User: I want to learn what makes a small binder better against a CheW-like domain-containing protein from an unclassified Gemmatimonadota bacterium. The two chains are below, each numbered from its first residue.
Target sequence: MTALRLLLFRCGEQLFAVEAGTVREIIAASPPTRVPGAADAVRGLINVRGTLVTVIDAAAAIGVAIARRGAGSVILVERGARPVGLLVDEVLTDALLEPLLP
Starting binder, 90 residues: GRRDFYPDFSEEDFEELARFARRRAERLARRGAPGRLRRAYPRVVRLRDRRGREVEVLAVRLDLELFGQDLPLYLFALRRGDPHLELFRR

Here is the predicted structure of the unmutated complex.
């Protein structure tokens, strides 16, 4: 069985994760430039060293309403050609996920 | 050991997470953008941190599609005030 390395993060009282191999960078959140007409989960655009990155509220993307308290962090993820930023409340440590055998 | 780091999970806890994940998938399917959730896969999994501490948790994998790219997102069932968050802080 192959373990999967995850980067854990918090949104509200919920624990989430993404595959650690897709994480390019973790930065402190800054106010994004809003995009008129964008979906509710899209917070806007940020400029990361000359690259415009779309910032998505990770909890909102799955339909979880979270009242945020503070700026949070942005996890830059890239699985294909373009990175996206996931806005989260707190970045936690990495962990290995191992499925329990049936 | 492992009991120090996780909430107990009953059959009801598993059913609650499965219903939660299903409702989220259905909600996103109706809304469409920016992410699209195609599937939810609730499972009991083991998480092991860099210190070797292990916890068994209920997890659901959410297959989000963001801007044409698949991005698996994992959601774990934790109770309010669950000490597991403290163990995973850096």
């Amino acid at each position: 069985m192959t373990a999967l390395r995850l980067l854990l993060f918090r949104c509200g009282e919920q624990l989430f994760a993404v595959e650690a191999g897709t994480v390019r960078e973790i930065i402190a959140a800054s106010p994004p430039t809003r995009v008129p007409g964008a979906a509710d989960a899209v917070r806007g655009l940020i400029n990361v060293r000359g690259t415009l990155v779309t910032v998505i509220d990770a909890a909102a993307a799955i339909g979880v309403a979270i009242a945020r308290r503070g700026a949070g962090s942005v996890i830059l993820v890239e699985r294909g050609a373009r990175p996206v930023g996931l806005l989260v409340d707190e970045v936690l440590t990495d962990a290995l996920l191992e499925p329990l055998l049936p | 050991g492992r009991r120090d780091f996780y909430p107990d999970f009953s059959e009801e806890d598993f059913e609650e997470l499965a219903r939660f994940a299903r409702r989220r998938a259905e909600r996103l399917a109706r809304r469409g953008a920016p992410g699209r959730l195609r599937r939810a896969y609730p499972r009991v999994v083991r998480l092991r941190d860099r210190r070797g501490r292990e916890v068994e948790v209920l997890a659901v994998r959410l297959d989000l599609e963001l801007f044409g790219q698949d991005l698996p997102l994992y959601l774990f069932a934790l109770r309010r005030g669950d000490p597991h968050l403290e163990l995973f802080r850096r």
How does this starting design sit on the target?

Model: Computation, not experiment, supplies both the structures and the verdicts on whether a change raises, lowers or preserves binding. In the model, the binder's helix 1 lies over a nonpolar target patch around Ala61 and Ile62, with binder residues Arg24, Arg27 and Leu28 facing it. Two binder strands pair with target strands through their backbones: Arg46 and Arg48 with the target's Glu98 and Leu96, and Tyr74 and Phe76 with its Ala17 and Leu15. Binder Phe88, on helix 2, covers the target's Leu8, Leu92 and Thr93. Around this greasy core, binder arginines 46, 48, 50 and 89 form salt bridges with the target's Glu98, Asp94 and Glu90.

User: Predict the outcome of G1S+R24I on complex formation. Residue 1 is at the loose N-terminus and residue 24 is on helix 1.

Model: Complex formation is predicted to be favoured, and this mutant becomes the parent sequence. Neither Gly1 nor Ser1 holds a lasting contact with the target. Arg24 lies against the target's Ile62 and Gly63, while Ile24 meets Ile62 and Val64. A plausible inference is that a nonpolar side chain suits this nonpolar patch better than a charged one, though the two substitutions were not separated.

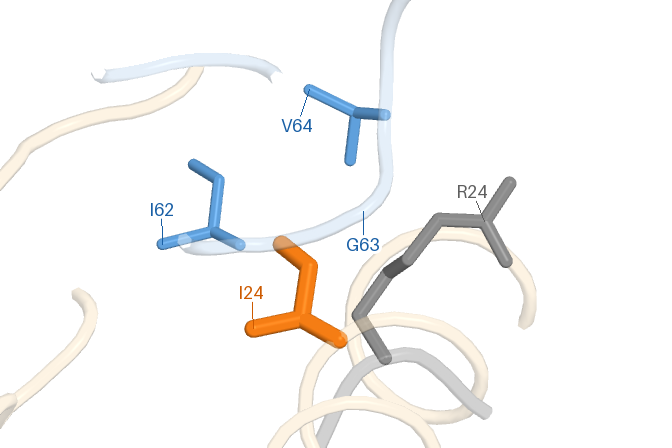
Close-up of R24I, with the old side chain in gray, the new one in orange and the target's Ile62, Gly63 and Val64 in blue. Throughout, dashed lines are the polar contacts of just the one model drawn; some don't hold up in repeat predictions, and the text doesn't count them.

User: Is binding worse or better with R48M+P72D? Position 48 is on strand 1 and position 72 is in a loop.

Model: Neither; it is predicted to be unchanged, so the parent sequence stays. Met48 keeps the backbone pairing and side-chain contact with the target's Leu96 but gives up Arg48's salt bridge to Glu98. Asp72 gains a salt bridge with the target's Arg79, which Pro72 only touched, but it also sits near Glu19, a like charge. One attraction gained may offset the one lost.

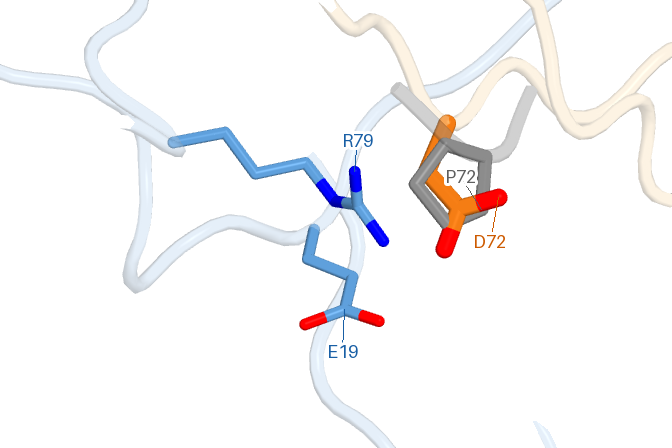
Close-up of P72D, with the target's Glu19 and Arg79.

User: Had R79F+R90Q been made, would the binder hold the target more firmly? Both positions are in loops, the second at the C-terminus.

Model: No, less firmly, by prediction, and the parent sequence stays. Residue 79 has only a glancing contact with the target before and after, near Glu13. Arg90 lies along the target's Val91, Leu92 and Thr93, and Gln90 loses all of that. The loss of the long arginine's contact is the likelier cause, but the pair was tested only together.

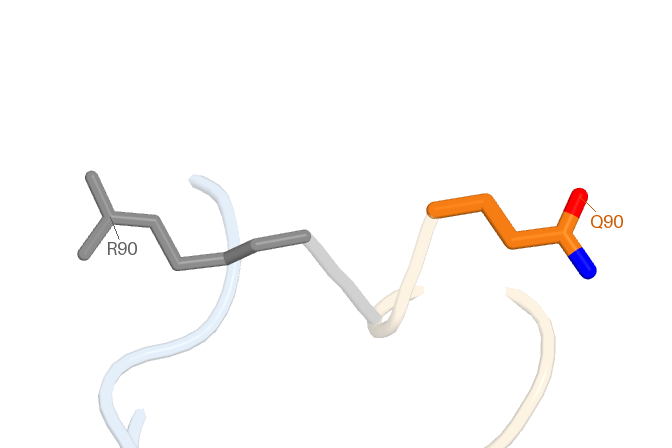
Close-up of R90Q, with the parent binder laid onto the mutant's pose; no target residue is close enough to be drawn.

User: Hypothetically, would F76M+R89N make this binder worse or better? Position 76 is on strand 3 and position 89 is in the loop after helix 2.

Model: Neither worse nor better, according to the prediction; the parent sequence is kept. Met76 still pairs with the target's Leu15 through the backbone and rests against it, but leaves Phe16 and Ala17. Asn89 drops Arg89's salt bridge with the target's Glu90 and touches Arg10 instead, without the like charge that arginine placed there. Methionine is still nonpolar, which may be enough at position 76.

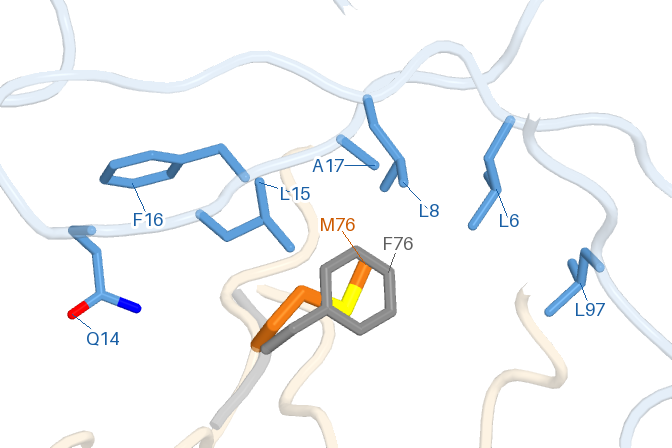
Close-up of F76M, with the target's Leu6, Leu8, Gln14, Leu15, Phe16, Ala17 and Leu97.

User: Predict the outcome of L75T+L85F, on strand 3 and helix 2.

Model: Complex formation is predicted to be unaffected, and the parent sequence stays. Leu75 touches the target's Gln14 and Phe16. Thr75 keeps Phe16 and hydrogen-bonds to Gln14 and to the backbone of Leu15. Phe85 still covers Leu15, as Leu85 does, and reaches Arg10 and Leu92 as well. These extra contacts bring no predicted gain, and the contacts don't show why.

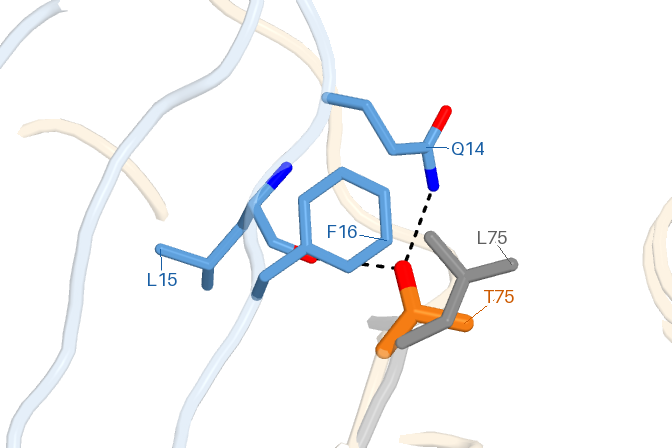
Close-up of L75T, with the target's Gln14, Leu15 and Phe16.

User: Is binding better or worse with Q69V+R80K, both in loops?

Model: Unchanged, as predicted, so the parent sequence remains. Gln69 only grazes the target's Arg82, and Val69 only grazes Val84. Arg80 pairs with the target's Glu13 through the backbone and lies near Arg10, a like charge; Lys80 keeps only side-chain contact with Glu13. Lysine preserves the positive charge beside that glutamate, which may be why little changes.

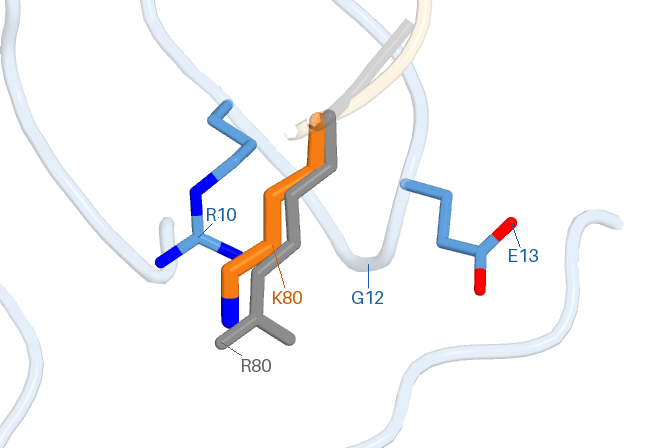
Close-up of R80K, with the target's Arg10, Gly12 and Glu13.

User: Would the binder hold on more firmly with E56R+L75A? Position 56 is on strand 2 and position 75 on strand 3.

Model: Yes, more firmly, by prediction, and this mutant becomes the new parent sequence, with Ser1 and Ile24 retained. Glu56 touches the target's Leu100, whereas Arg56 has no lasting contact. Ala75 keeps Phe16 but loses Gln14. Elsewhere, binder Leu66 now reaches the target's Ile56, and Phe76 adds a backbone hydrogen bond to Gln14. The contacts at the two changed positions shrink, so they don't explain the gain, and neither substitution can be credited alone.

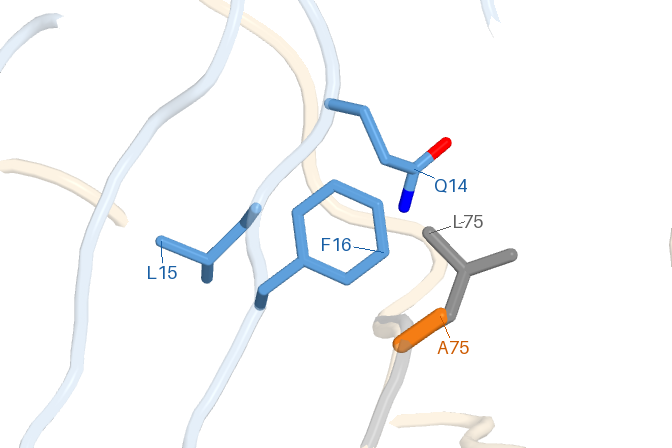
Close-up of L75A, with the target's Gln14, Leu15 and Phe16.

User: Hypothetically, would L17F+Q69V make the binder worse or better? Position 17 is on helix 1.

Model: Worse, by prediction; the parent sequence stays. Leu17 doesn't contact the target, and Phe17 only brushes Gln14. Val69 rests against the target's Arg79. Meanwhile, binder Leu66 loses the target's Ile56. Since Q69V made no predicted difference alongside R80K, suspicion falls on the bulkier Phe17, but that is not isolated.

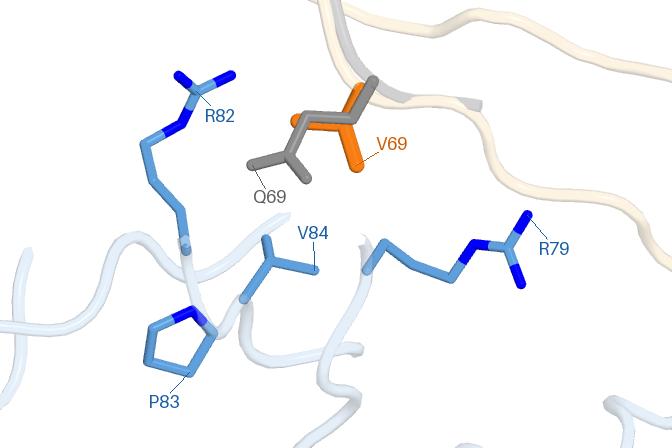
Close-up of Q69V, with the target's Arg79, Arg82, Pro83 and Val84.

User: Predict the outcome of Y6R+L85V, in the N-terminal loop and on helix 2.

Model: Predicted to leave complex formation unaffected; the parent sequence stays. Tyr6 lies against the target's Leu100 and Leu85 against its Leu15, and both contacts disappear with Arg6 and Val85. The inference is that each of these contacts adds little on its own.

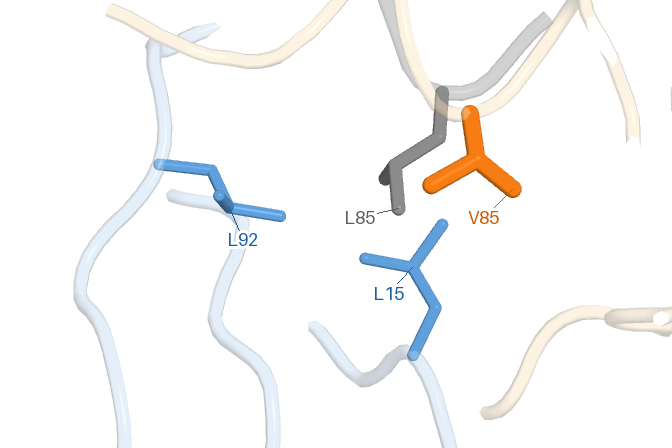
Close-up of L85V, with the target's Leu15 and Leu92.

User: Is binding better or worse with A21V+F76L, on helix 1 and strand 3?

Model: Neither, in the prediction, and the parent sequence is retained. Residue 21 faces no target residue in either form. Leu76 keeps both backbone hydrogen bonds, to the target's Gln14 and Leu15, and covers Leu8, Leu15 and Phe16, giving up Ala17. As with methionine, a nonpolar side chain seems to be enough here. On strand 1, the backbone partner of the target's Glu98 switches from Arg46 to Val44.

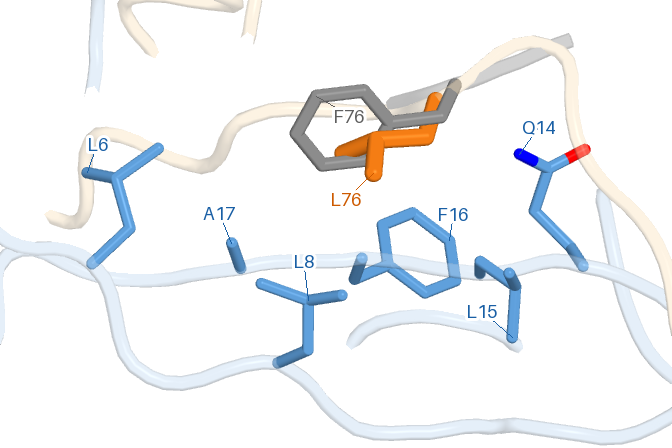
Close-up of F76L, with the target's Leu6, Leu8, Gln14, Leu15, Phe16 and Ala17.

User: Had A21V+R89F been made, would the hold be firmer?

Model: About as firm as before, by prediction; the parent sequence stays. Val21 again makes no contact. Phe89 swaps the salt bridge with the target's Glu90 for contact with Arg10. It also removes a positive charge from beside that arginine, so a lost attraction may be balanced by a lost repulsion.

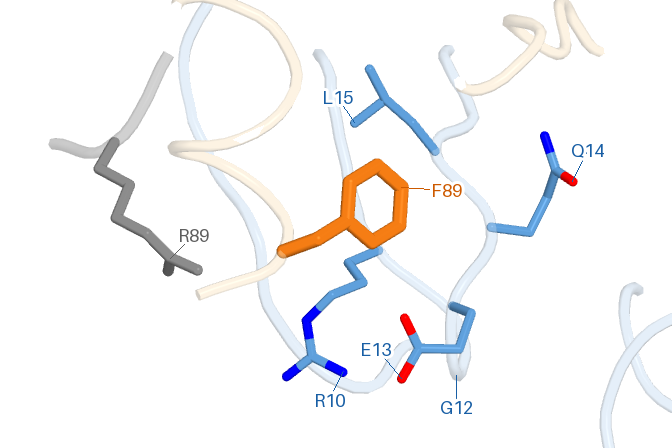
Close-up of R89F, with the parent binder laid onto the mutant's pose and the target's Arg10, Gly12, Glu13, Gln14 and Leu15.

User: Hypothetically, would I24L+R50Q leave this binder worse at holding the target, or better? Position 50 is in the loop after strand 1.

Model: Worse, by prediction, so the parent sequence stays. Leu24 still rests against the target's Ile62. Gln50 only skims Asp94, where Arg50 forms a salt bridge. Nearby, binder Pro34, Leu64 and Leu66 lose contacts with the target's Ala61, Ile62 and Ala58 respectively. That thinner nonpolar packing may matter, but which substitution is responsible remains open.

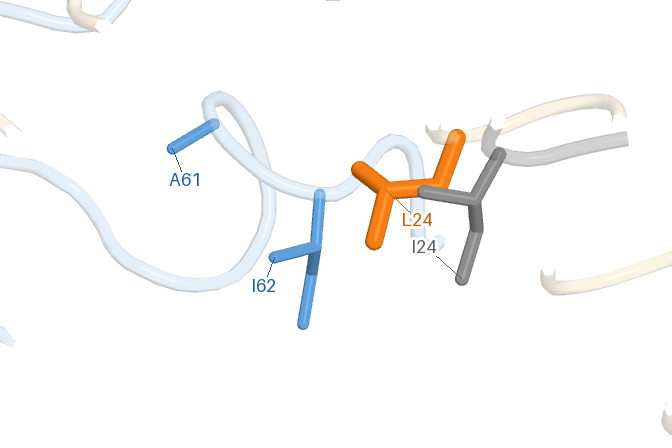
Close-up of I24L, with the target's Ala61 and Ile62.

User: Predict the outcome of L66M+L87A, on strand 2 and helix 2.

Model: Complex formation is predicted to be disfavoured, and the parent sequence stays. Leu66 touches the target's Ile56, Ala58, Ala61 and Ile62; Met66 keeps only Ala61. Neighbouring binder Phe67 also leaves the target's Ala39 and Ala41. Leu87 merely grazes Thr93, and Ala87 misses it. The lost nonpolar contact around position 66 is the likelier reason, though the substitutions came together.

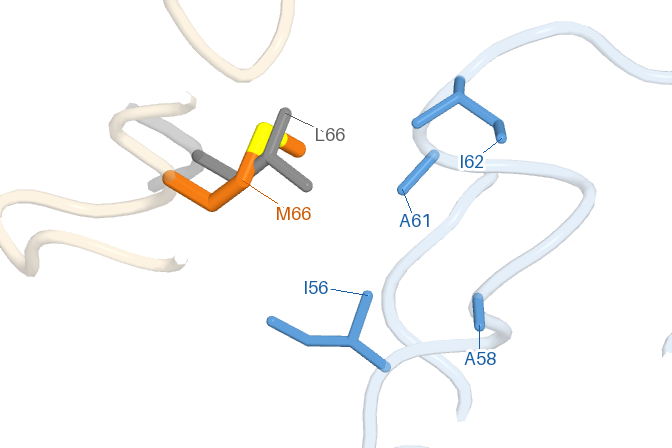
Close-up of L66M, with the target's Ile56, Ala58, Ala61 and Ile62.

User: Is binding worse or better with R50V+F88M?

Model: Unchanged, by prediction; the parent sequence stays. Val50 loses the salt bridge with the target's Asp94 entirely. Met88 gives up its backbone pairing with Thr93 and its contact with Ala95, but keeps Leu8 and gains Leu15. Losing the Asp94 salt bridge is therefore tolerated in this pairing, so it may not explain the weaker prediction for I24L+R50Q.

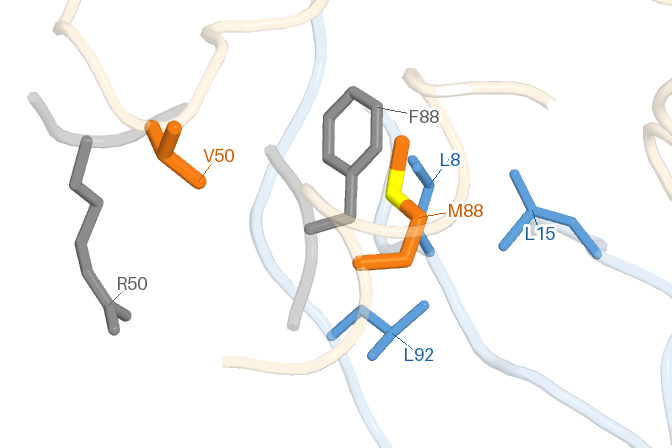
Close-up of F88M and R50V, with the parent binder laid onto the mutant's pose and the target's Leu8, Leu15 and Leu92.

User: Would Y41W+L85Y, on strand 1 and helix 2, give a firmer hold?

Model: No, about the same, by prediction, and the parent sequence stays. Residue 41 is out of the target's reach as tyrosine or tryptophan. Tyr85 covers the target's Leu15 just as Leu85 does, so the local contact hardly changes.

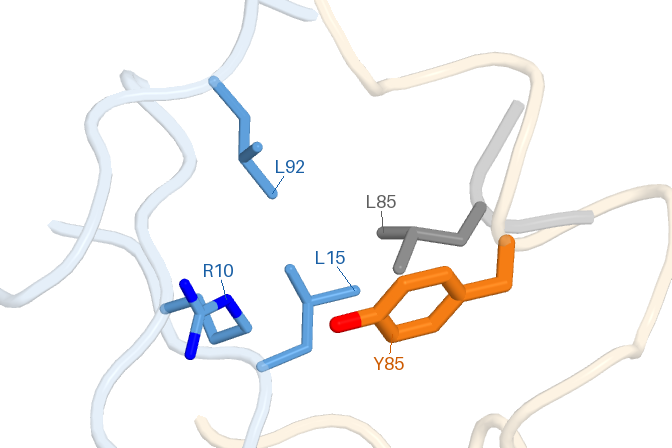
Close-up of L85Y, with the target's Arg10, Leu15 and Leu92.

User: Hypothetically, would L47F+R48N, both on strand 1, make the binder worse or better?

Model: Neither, by prediction; the parent sequence stays. Phe47 moves from the target's Leu97 to Ala95, and Asn48 loses the backbone pairing with Leu96. Binder Arg43 compensates in part, touching Leu97 and Leu100 and hydrogen-bonding through its side chain to the backbone of Glu98. That replacement may explain the tolerance.

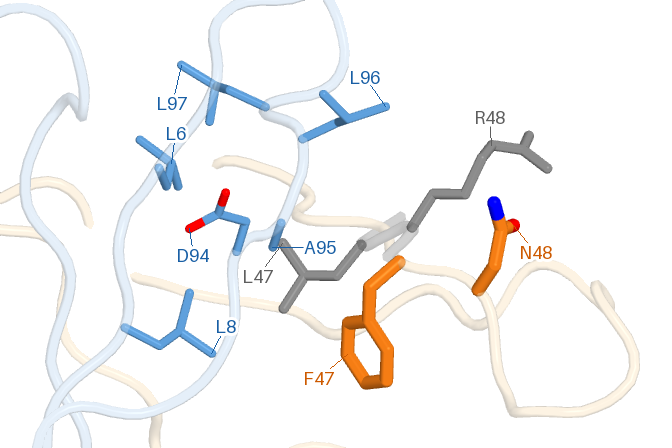
Close-up of L47F and R48N, with the target's Leu6, Leu8, Asp94, Ala95, Leu96 and Leu97.

User: Predict the outcome of Q69V+F76L.

Model: Complex formation is predicted to be unaffected, and the parent sequence stays. Val69 rests against the target's Arg79. Leu76 again keeps its backbone hydrogen bonds to Gln14 and Leu15 and covers Leu8, Leu15 and Phe16. The result agrees with the earlier mutants: both substitutions are tolerated in more than one pairing.

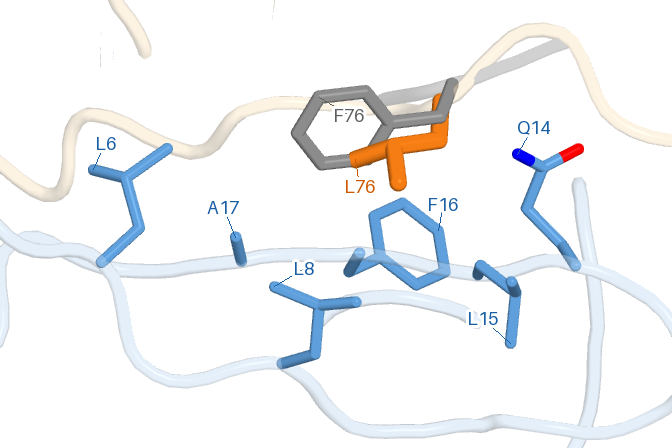
Close-up of F76L, with the target's Leu6, Leu8, Gln14, Leu15, Phe16 and Ala17.

User: Which design is best overall?

Model: It is the parent sequence carrying G1S+R24I and E56R+L75A, predicted to bind far better than the starting design.
Best design: SRRDFYPDFSEEDFEELARFARRIAERLARRGAPGRLRRAYPRVVRLRDRRGREVRVLAVRLDLELFGQDLPLYAFALRRGDPHLELFRR

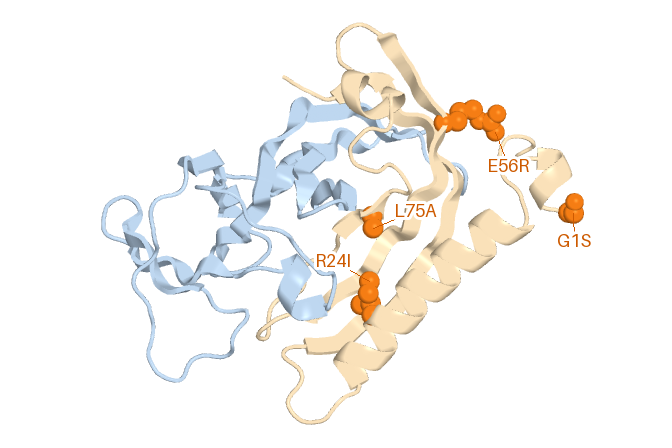
The whole final complex, with the target in pale blue, the binder in pale orange and the side chains that differ from the start as orange spheres.

User: What does this target want from a binder?

Model: The predictions favor a nonpolar face over the target's Ile56, Ala58, Ala61 and Ile62. Binder positions 24 and 66 carry much of it: isoleucine at 24 came with a gain, and leucine at 66 makes broad contact that methionine largely loses. Position 76 needs a nonpolar side chain, and phenylalanine, methionine and leucine all serve while its backbone pairs with the target's Leu15. Position 85 is forgiving, accepting leucine, phenylalanine, valine or tyrosine. Position 75 needs no bulk: threonine is tolerated, and alanine came with a gain, though alongside E56R.

Arginines at 48, 50 and 89 match the target's acidic Glu98, Asp94 and Glu90, yet mutants lacking any one of those salt bridges can hold steady, so they look helpful at most. Arg90 is worth keeping, with the doubt that its loss was tested only alongside R79F. The predictions advise against a charged side chain at position 24, a thinner nonpolar contact at position 66 and, more tentatively, extra bulk at position 17.